A site lined with leucine, methionine and aromatic rings, with charged groups among them, poses a double problem: a binder must cover the greasy surface closely while leaving polar groups a partner or access to water. The target here, OBP19 from hoverflies of the tribe Syrphini, offered such a site to a 65-residue minibinder.

Target sequence: MKNIVSLLIALGSWQFIEAMTESEAIGALEGFGDKCEPKPNEDDYKNIVRNTEDVPQSTKCFRLCLMEQMDLIVDNCKLDGEKLTDLLTMAFDGKEEETAEIANHCNLKVECTDKCDAAHAHSMCILNQMKIKKWPLPELEEDSKQ

Starting binder: QYVSLFFIYLFAMAKKLAKEFKKENGGDLTEEALEKYLEEKLKDQGNEKMFKFIFKMAKQILGIQ

A model of the two together, with the target as the first chain:
């Protein structure tokens, strides 16, 4: 019993995620997207929420705008390792060392030939490193159809 | 079906605010007190849908029903 409760707490109360839908996540993004230039279209919002890898340039530029508002990108298309650590250690307990490794890895891997491409590549790199390190990543629930 | 980095950001924000609320309001963890706290902390955001998202997450983090 204690081990089951401790596991749920360690996962950061991700049980909440089963109550969250794609539409709710898109809605939360609208306030951030309204600050972006150019403004993202409906498919851009869906691509961000679904974390689609193969996306048009408009989605990549939306991701750049979001990462800038989250203070995760610094000059020259680099991840801010300190800000990323603050974010990920708040969301995932005990991940300080692994987050620093992720930031360093992605900063060495991602080239800054296009800022939008780099932001998209950084986001995919971070999430891929979390999967390799077997972090407990939840999924959003689909909207009700009926 | 992957969680996005933006969703992780919103969750981290909700968790931070929930922890700060609990620390500052020690004995009165009511839905009304939390709502008032979040309204003040998020007043400059101006997005009602983001507020509802954060509020829903924070209630679950604190076990408020």
């Amino acid at each position: 019993m204690k081990n089951i409760v401790s596991l749920l707490i360690a996962l950061g109360s991700w049980q909440f995620i089963e109550a969250m839908t794609e539409s709710e996540a898109i809605g939360a993004l609208e306030g951030f997207g309204d600050k972006c230039e150019p403004k993202p279209n409906e498919d851009d919002y869906k691509n961000i929420v679904r974390n689609t890898e193969d996306v048009p340039q408009s989605t990549k530029c939306f991701r750049l705008c979001l990462m800038e508002q989250m203070d995760l990108i610094v000059d020259n298309c680099k991840l801010d390792g300190e800000k990323l650590t603050d974010l990920l250690t708040m969301a995932f307990d005990g991940k300080e060392e692994e987050t620093a490794e992720i930031a360093n890895h992605c900063n060495l891997k991602v080239e800054c030939t296009d800022k939008c491409d780099a932001a998209h590549a950084h986001s995919m790199c971070i999430l891929n490193q979390m999967k390799i390190k077997k972090w407990p990543l939840p999924e959003l629930e689909e909207d009700s159809k009926q | 079906q992957y969680v996005s980095l933006f969703f992780i950001y919103l969750f981290a924000m909700a968790k931070k605010l929930a922890k700060e609320f609990k620390k500052e309001n020690g004995g009165d963890l009511t839905e009304e007190a939390l709502e008032k706290y979040l309204e003040e902390k998020l007043k400059d955001q101006g997005n009602e849908k983001m507020f509802k998202f954060i509020f829903k997450m924070a209630k679950q983090i604190l076990g408020i029903q």

Every structure, gain, loss and tie described here was estimated by computer, not measured. Each candidate was built on the current lead, initially the starting binder. Residues belong to the binder unless labelled as the target's.

The first candidate combined F53->M and K56->L in helix 3. F53 had rested on target M20, E24, A25 and A28, while K56 formed a salt bridge with target E24 and a hydrogen bond to the target A19 backbone. The pair was predicted to be harmless, and the lead stayed. M53 still met target M20 and A28, and L56 found target F16, so new nonpolar contact may have offset the lost polar bonds.

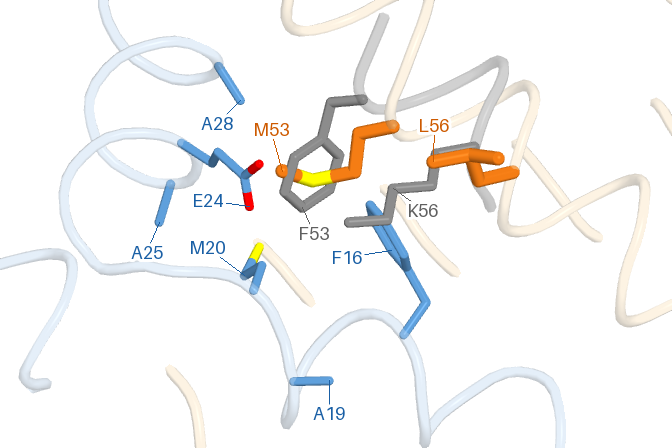
F53->M and K56->L near target F16, M20 and E24, with old side chains gray, new ones orange and target residues blue. These views use one predicted model apiece and draw its polar contacts as dashes; only those that persist from model to model count as bonds in the text.

Next came F7->S and F11->Q in helix 1. Both rings had touched target W14, with F7 also reaching target I17 and L140, and F11 target A91. These changes were predicted to be tolerated but were not kept. S7 only grazed target M20, and Q11 lay against target I17. New hydrogen bonds from Q1 to the target backbone may have compensated for the missing rings.

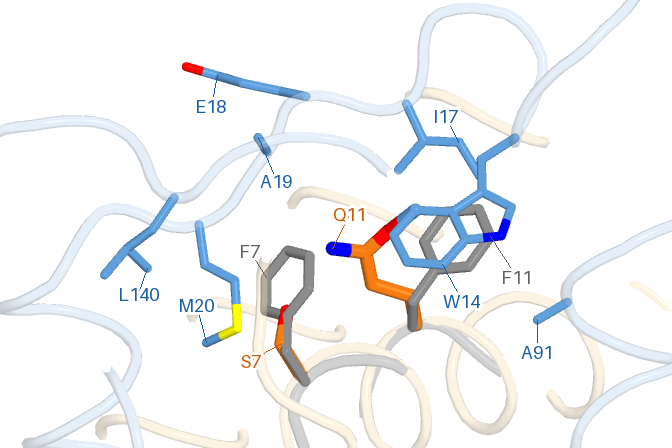
F7->S and F11->Q with target W14, I17, M20 and A91.

L5->Q and F11->Y altered a leucine seated against target L72 and I126 and the ring beside target W14 and A91. The predicted effect was severely damaging. Q5 hydrogen-bonded to the backbone of target S123, and Y11 retained only target A91. An amide was probably a poor substitute for leucine among hydrocarbon side chains, although the tyrosine may have contributed.

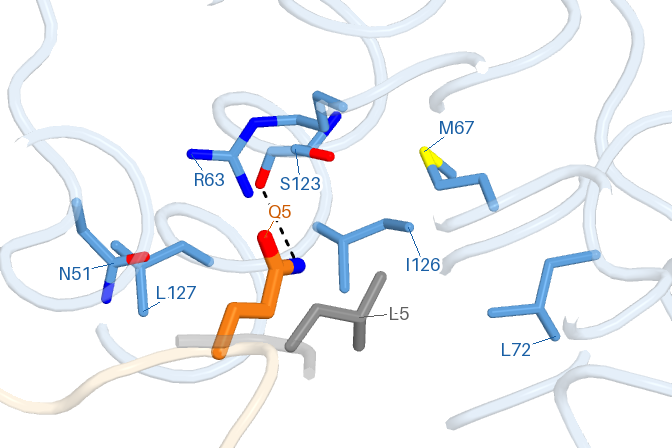
L5->Q among target L72, S123 and I126.

K49->V and K56->R replaced two helix 3 lysines. K49 had touched target G27 and paired with target E30, while K56 paired with target E24. This candidate was predicted to be helpful and became the current lead. V49 fitted against target E24, G27 and A28, R56 preserved its salt bridge, and N47 gained a hydrogen bond to the target G27 backbone. Glycine and alanine leave a helix surface shallow, which plausibly suited a compact valine, but neither change was tested alone.

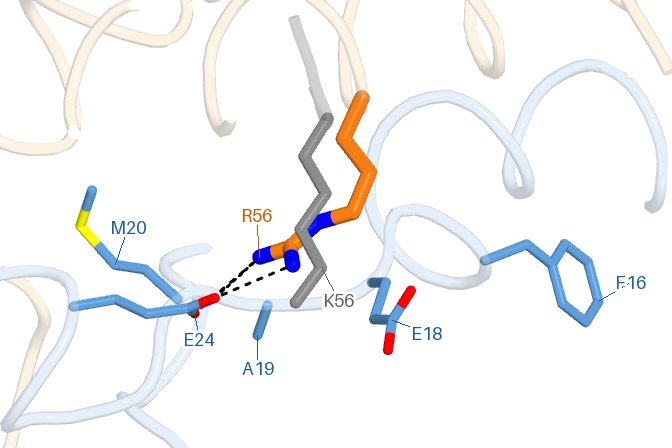
K56->R beside target A19, M20 and E24.

In helix 1, F6->W enlarged a ring lying on target A28, L29 and F32, and A12->T enlarged a side chain facing target M90. Together they were predicted to be harmful. W6 added target A25 to its neighbours, and T12 hydrogen-bonded to the backbone of target L87. These added contacts did not explain the loss, though crowding was one possibility.

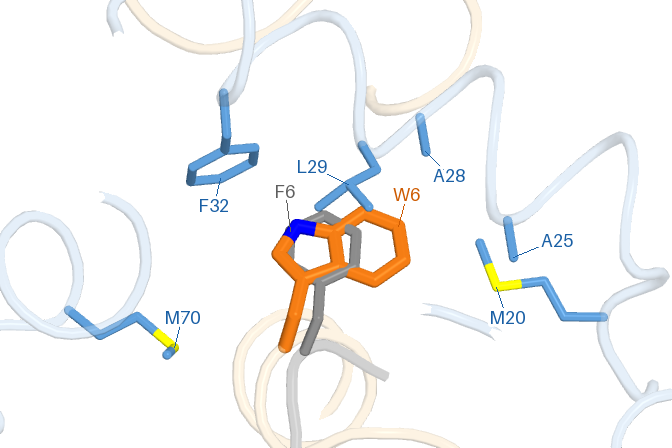
F6->W with target A25, A28, L29 and F32.

F6->L shrank the same side chain, alongside Q60->M, where the glutamine had touched target I17 and bonded to the target E18 backbone. The prediction was that this would be very harmful. L6 held target L29 and F32 but lost target A28, and M60 moved to target I9. With the tryptophan result, this suggested that phenylalanine was the best-fitting size, though both tests included a second change.

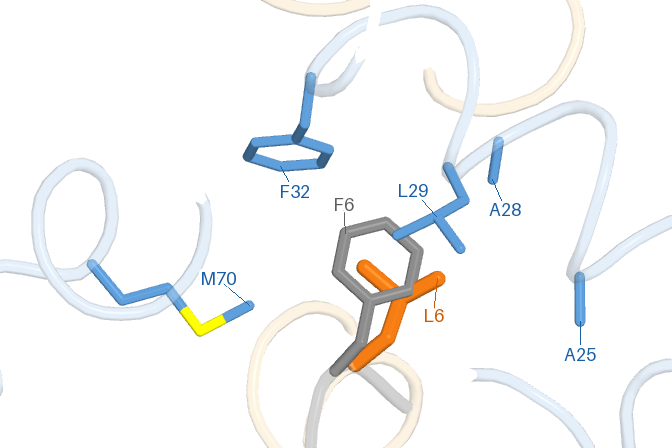
F6->L with target A28, L29 and F32.

L5->V shortened the side chain against target L72 and I126, and K19->Q replaced a helix 1 lysine that merely brushed target M90. This combination was predicted to be damaging. V5 had no lasting contact with the target, while Q19 remained peripheral. Valine is nonpolar but was probably too short, implying that position 5 needed reach as well as hydrophobicity.

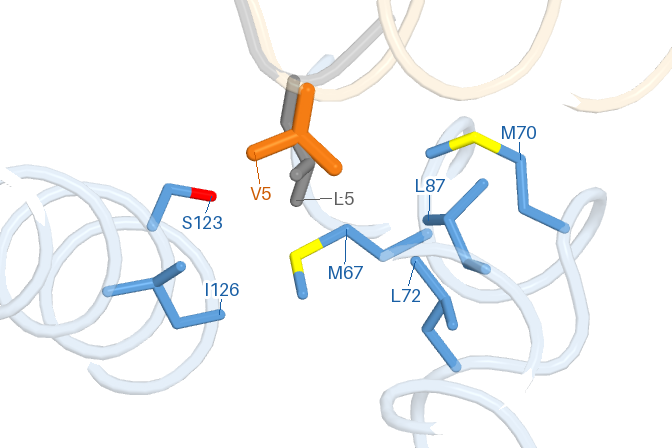
L5->V near target M67, L72 and I126.

The next candidate carried F7->I and Q60->I. In the current lead, F7 lay against target W14, M20 and P138, and Q60 met target I17 and E18. The two isoleucines were predicted to be harmless, leaving the lead in place. I7 settled on target M20 and A25, and I60 on target F16, so each apparently found substitute nonpolar surface.

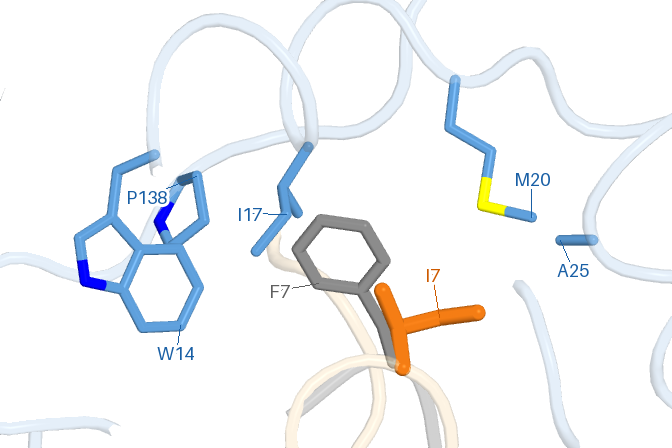
F7->I among target W14, M20, A25 and P138.

Y2->M and F7->H paired another replacement of that ring with one in the N-terminal loop, where Y2 had leaned on target K131 and L137. The result was predicted to be advantageous, and both changes passed into the current lead. M2 kept target L137 and a backbone hydrogen bond to target N51. H7 touched target W14, A19 and M20, and V3 also reached target W14. Flexible methionine may have let the loop settle while histidine preserved a flat ring, but the credit could not be divided.

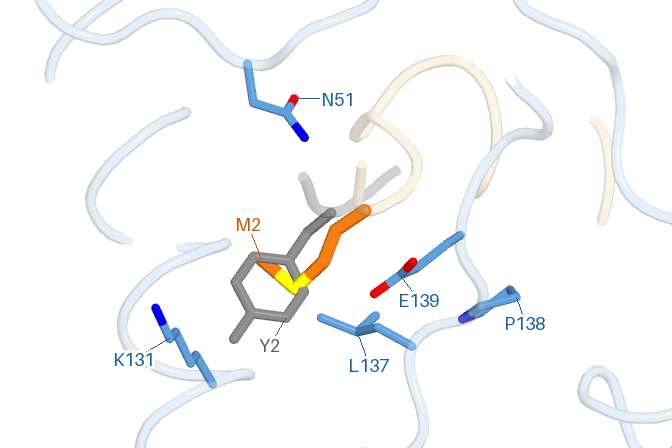
Y2->M beside target N51, K131 and L137.

M2->Y and V49->K restored two starting residues, removing the methionine on target L137 and the valine on target E24, G27 and A28. Going back was predicted to be harmful. Y2 shifted to target R50 and L140, with which Q1 lost its bonds, and K49 touched target G27 without recovering its salt bridge. Either the rearranged loop or the thinner helix 3 packing could have been responsible.

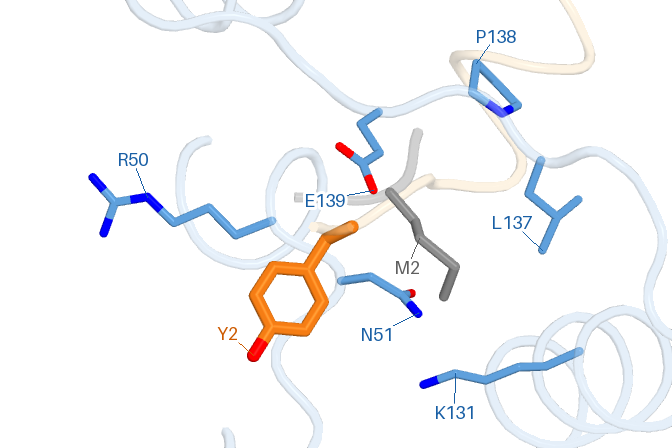
M2->Y near target R50, N51 and L137.

R56->Q and Q60->H changed the salt-bridge partner of target E24 and the glutamine bonded to the target E18 backbone. A damaging effect was predicted. Both new residues lay on target F16, with H60 also on target S13, and neither polar bond survived. Earlier candidates had given up each bond separately at no evident cost, so losing both may have mattered, or these polar replacements may have suited the target ring less than leucine and isoleucine had.

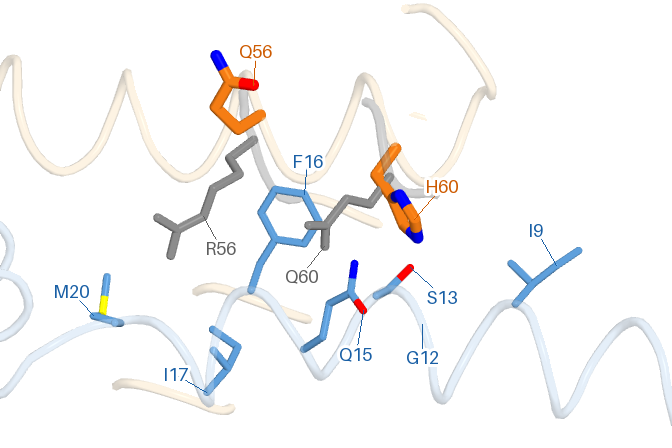
R56->Q and Q60->H with target S13, F16 and I17.

H7->Q and I8->E altered neighbours in helix 1. H7 had contacted target W14, A19 and M20, and I8 had nestled among target W14, F92 and M130. This candidate was predicted to be harmful. Q7 met target M20 and A25, while E8 kept only target F92. Since position 7 had accepted varied side chains, the likelier cause was the cost of stripping water from a carboxylate in nonpolar surroundings.

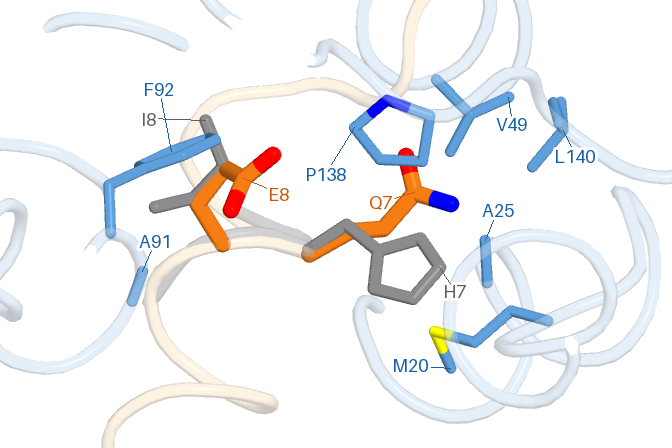
H7->Q and I8->E near target M20, A25 and F92.

M2->Y appeared again, now with V3->K. M2 had rested on target L137, and V3 on target W14, P138 and E139, with backbone hydrogen bonds to target N51 and P138. The changes were predicted to be damaging. Y2 hardly reached the target, K3 touched only target L137, and Q1 lost its bonds to target R50 and L140. The loop's backbone bonding seemed to depend on how its side chains were seated.

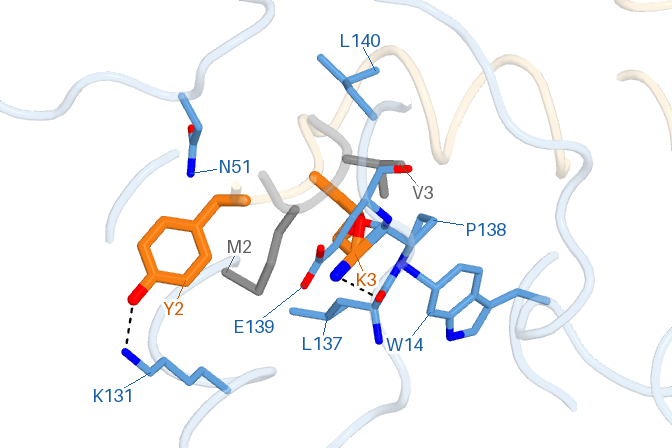
M2->Y and V3->K with target W14, N51, L137 and P138.

N47->Q lengthened a loop residue that touched target G31 and bonded to the target G27 backbone, while M57->E replaced a helix 3 methionine lying on target I17. The pair was predicted to be highly damaging. Q47 made no stable contact, and E57 only skimmed target I17. The extra methylene may have misplaced the amide, and a charge was probably a poor partner for isoleucine.

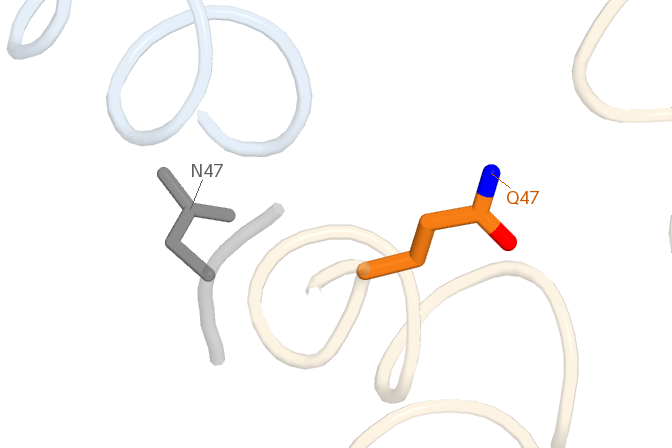
N47->Q, with the old binder laid onto the new pose and no target residue close enough to be drawn.

F11->Y added a hydroxyl to the ring on target W14, I17 and A91, and R56->I replaced the arginine paired with target E24. This was predicted to be harmful. Y11 kept the same neighbours, whereas I56 scarcely met target E18. Unlike the earlier leucine, it gave up the salt bridge without gaining target F16, a plausible reason for the loss, though the hydroxyl could not be excluded.

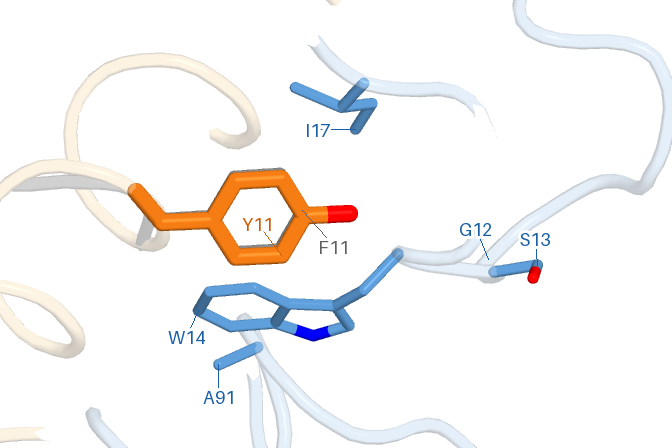
F11->Y beside target W14, I17 and A91.

L10->P and F11->V changed a leucine touching target M20 and that same ring. The predicted outcome was strongly harmful. P10 still met target M20, but V11 retained only target W14, and Q1 lost its bonds to target R50 and L140. Proline lacks the amide hydrogen that a helix needs and probably distorted helix 1. Glutamine had been tolerated at position 11, making loss of the ring alone a weaker explanation.

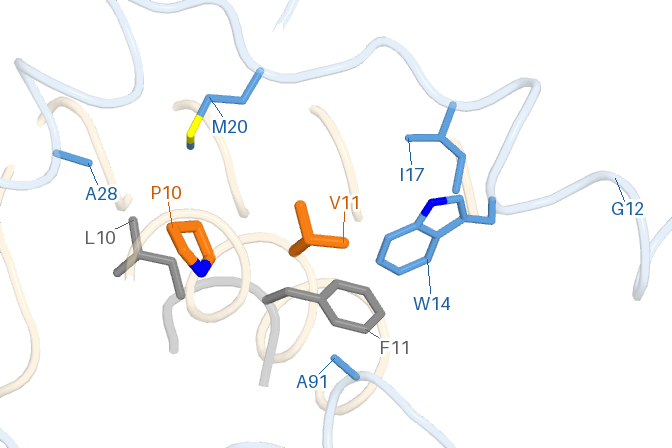
L10->P and F11->V with target W14, I17, M20 and A91.

The best design overall carried Y2->M, F7->H, K49->V and K56->R. It was predicted to improve on the start, and its interface was modelled with confidence.

Final binder: QMVSLFHIYLFAMAKKLAKEFKKENGGDLTEEALEKYLEEKLKDQGNEVMFKFIFRMAKQILGIQ

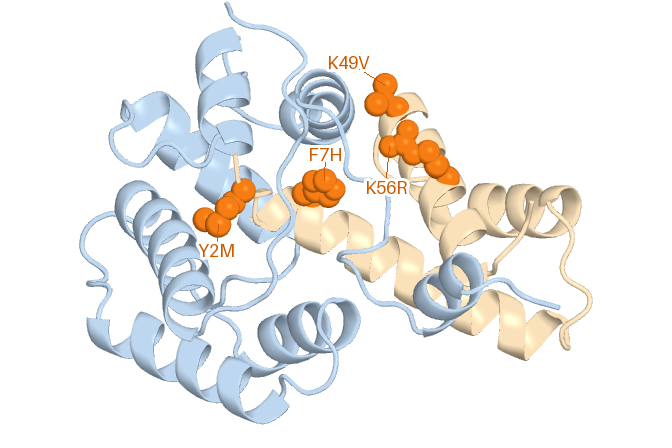
The final complex, with the target pale blue, the binder pale orange and side chains that differ from the start as orange spheres.

Because changes came in pairs, the preferences of single positions remained inferences. The predictions favored a nonpolar face on an unbroken helix 1: leucine at 5 reaching target I126, phenylalanine at 6 against target A28, L29 and F32, and a hydrophobic residue at 8 beside target F92 and M130. Y9 on target F32, M70 and L87, and K15 paired with target D93, also lined the interface but were never varied. Positions 7 and 11 were more permissive, with histidine and phenylalanine in the best design.

Around this core, the predictions favored methionine and valine at 2 and 3 in a backbone-bonded loop, asparagine at 47, compact valine at 49, arginine at 56 facing target E24, and methionine at 57 on target I17. They argued against polar or shortened side chains at 5, resizing at 6, acids at 8 or 57, tyrosine at 2, and proline within helix 1.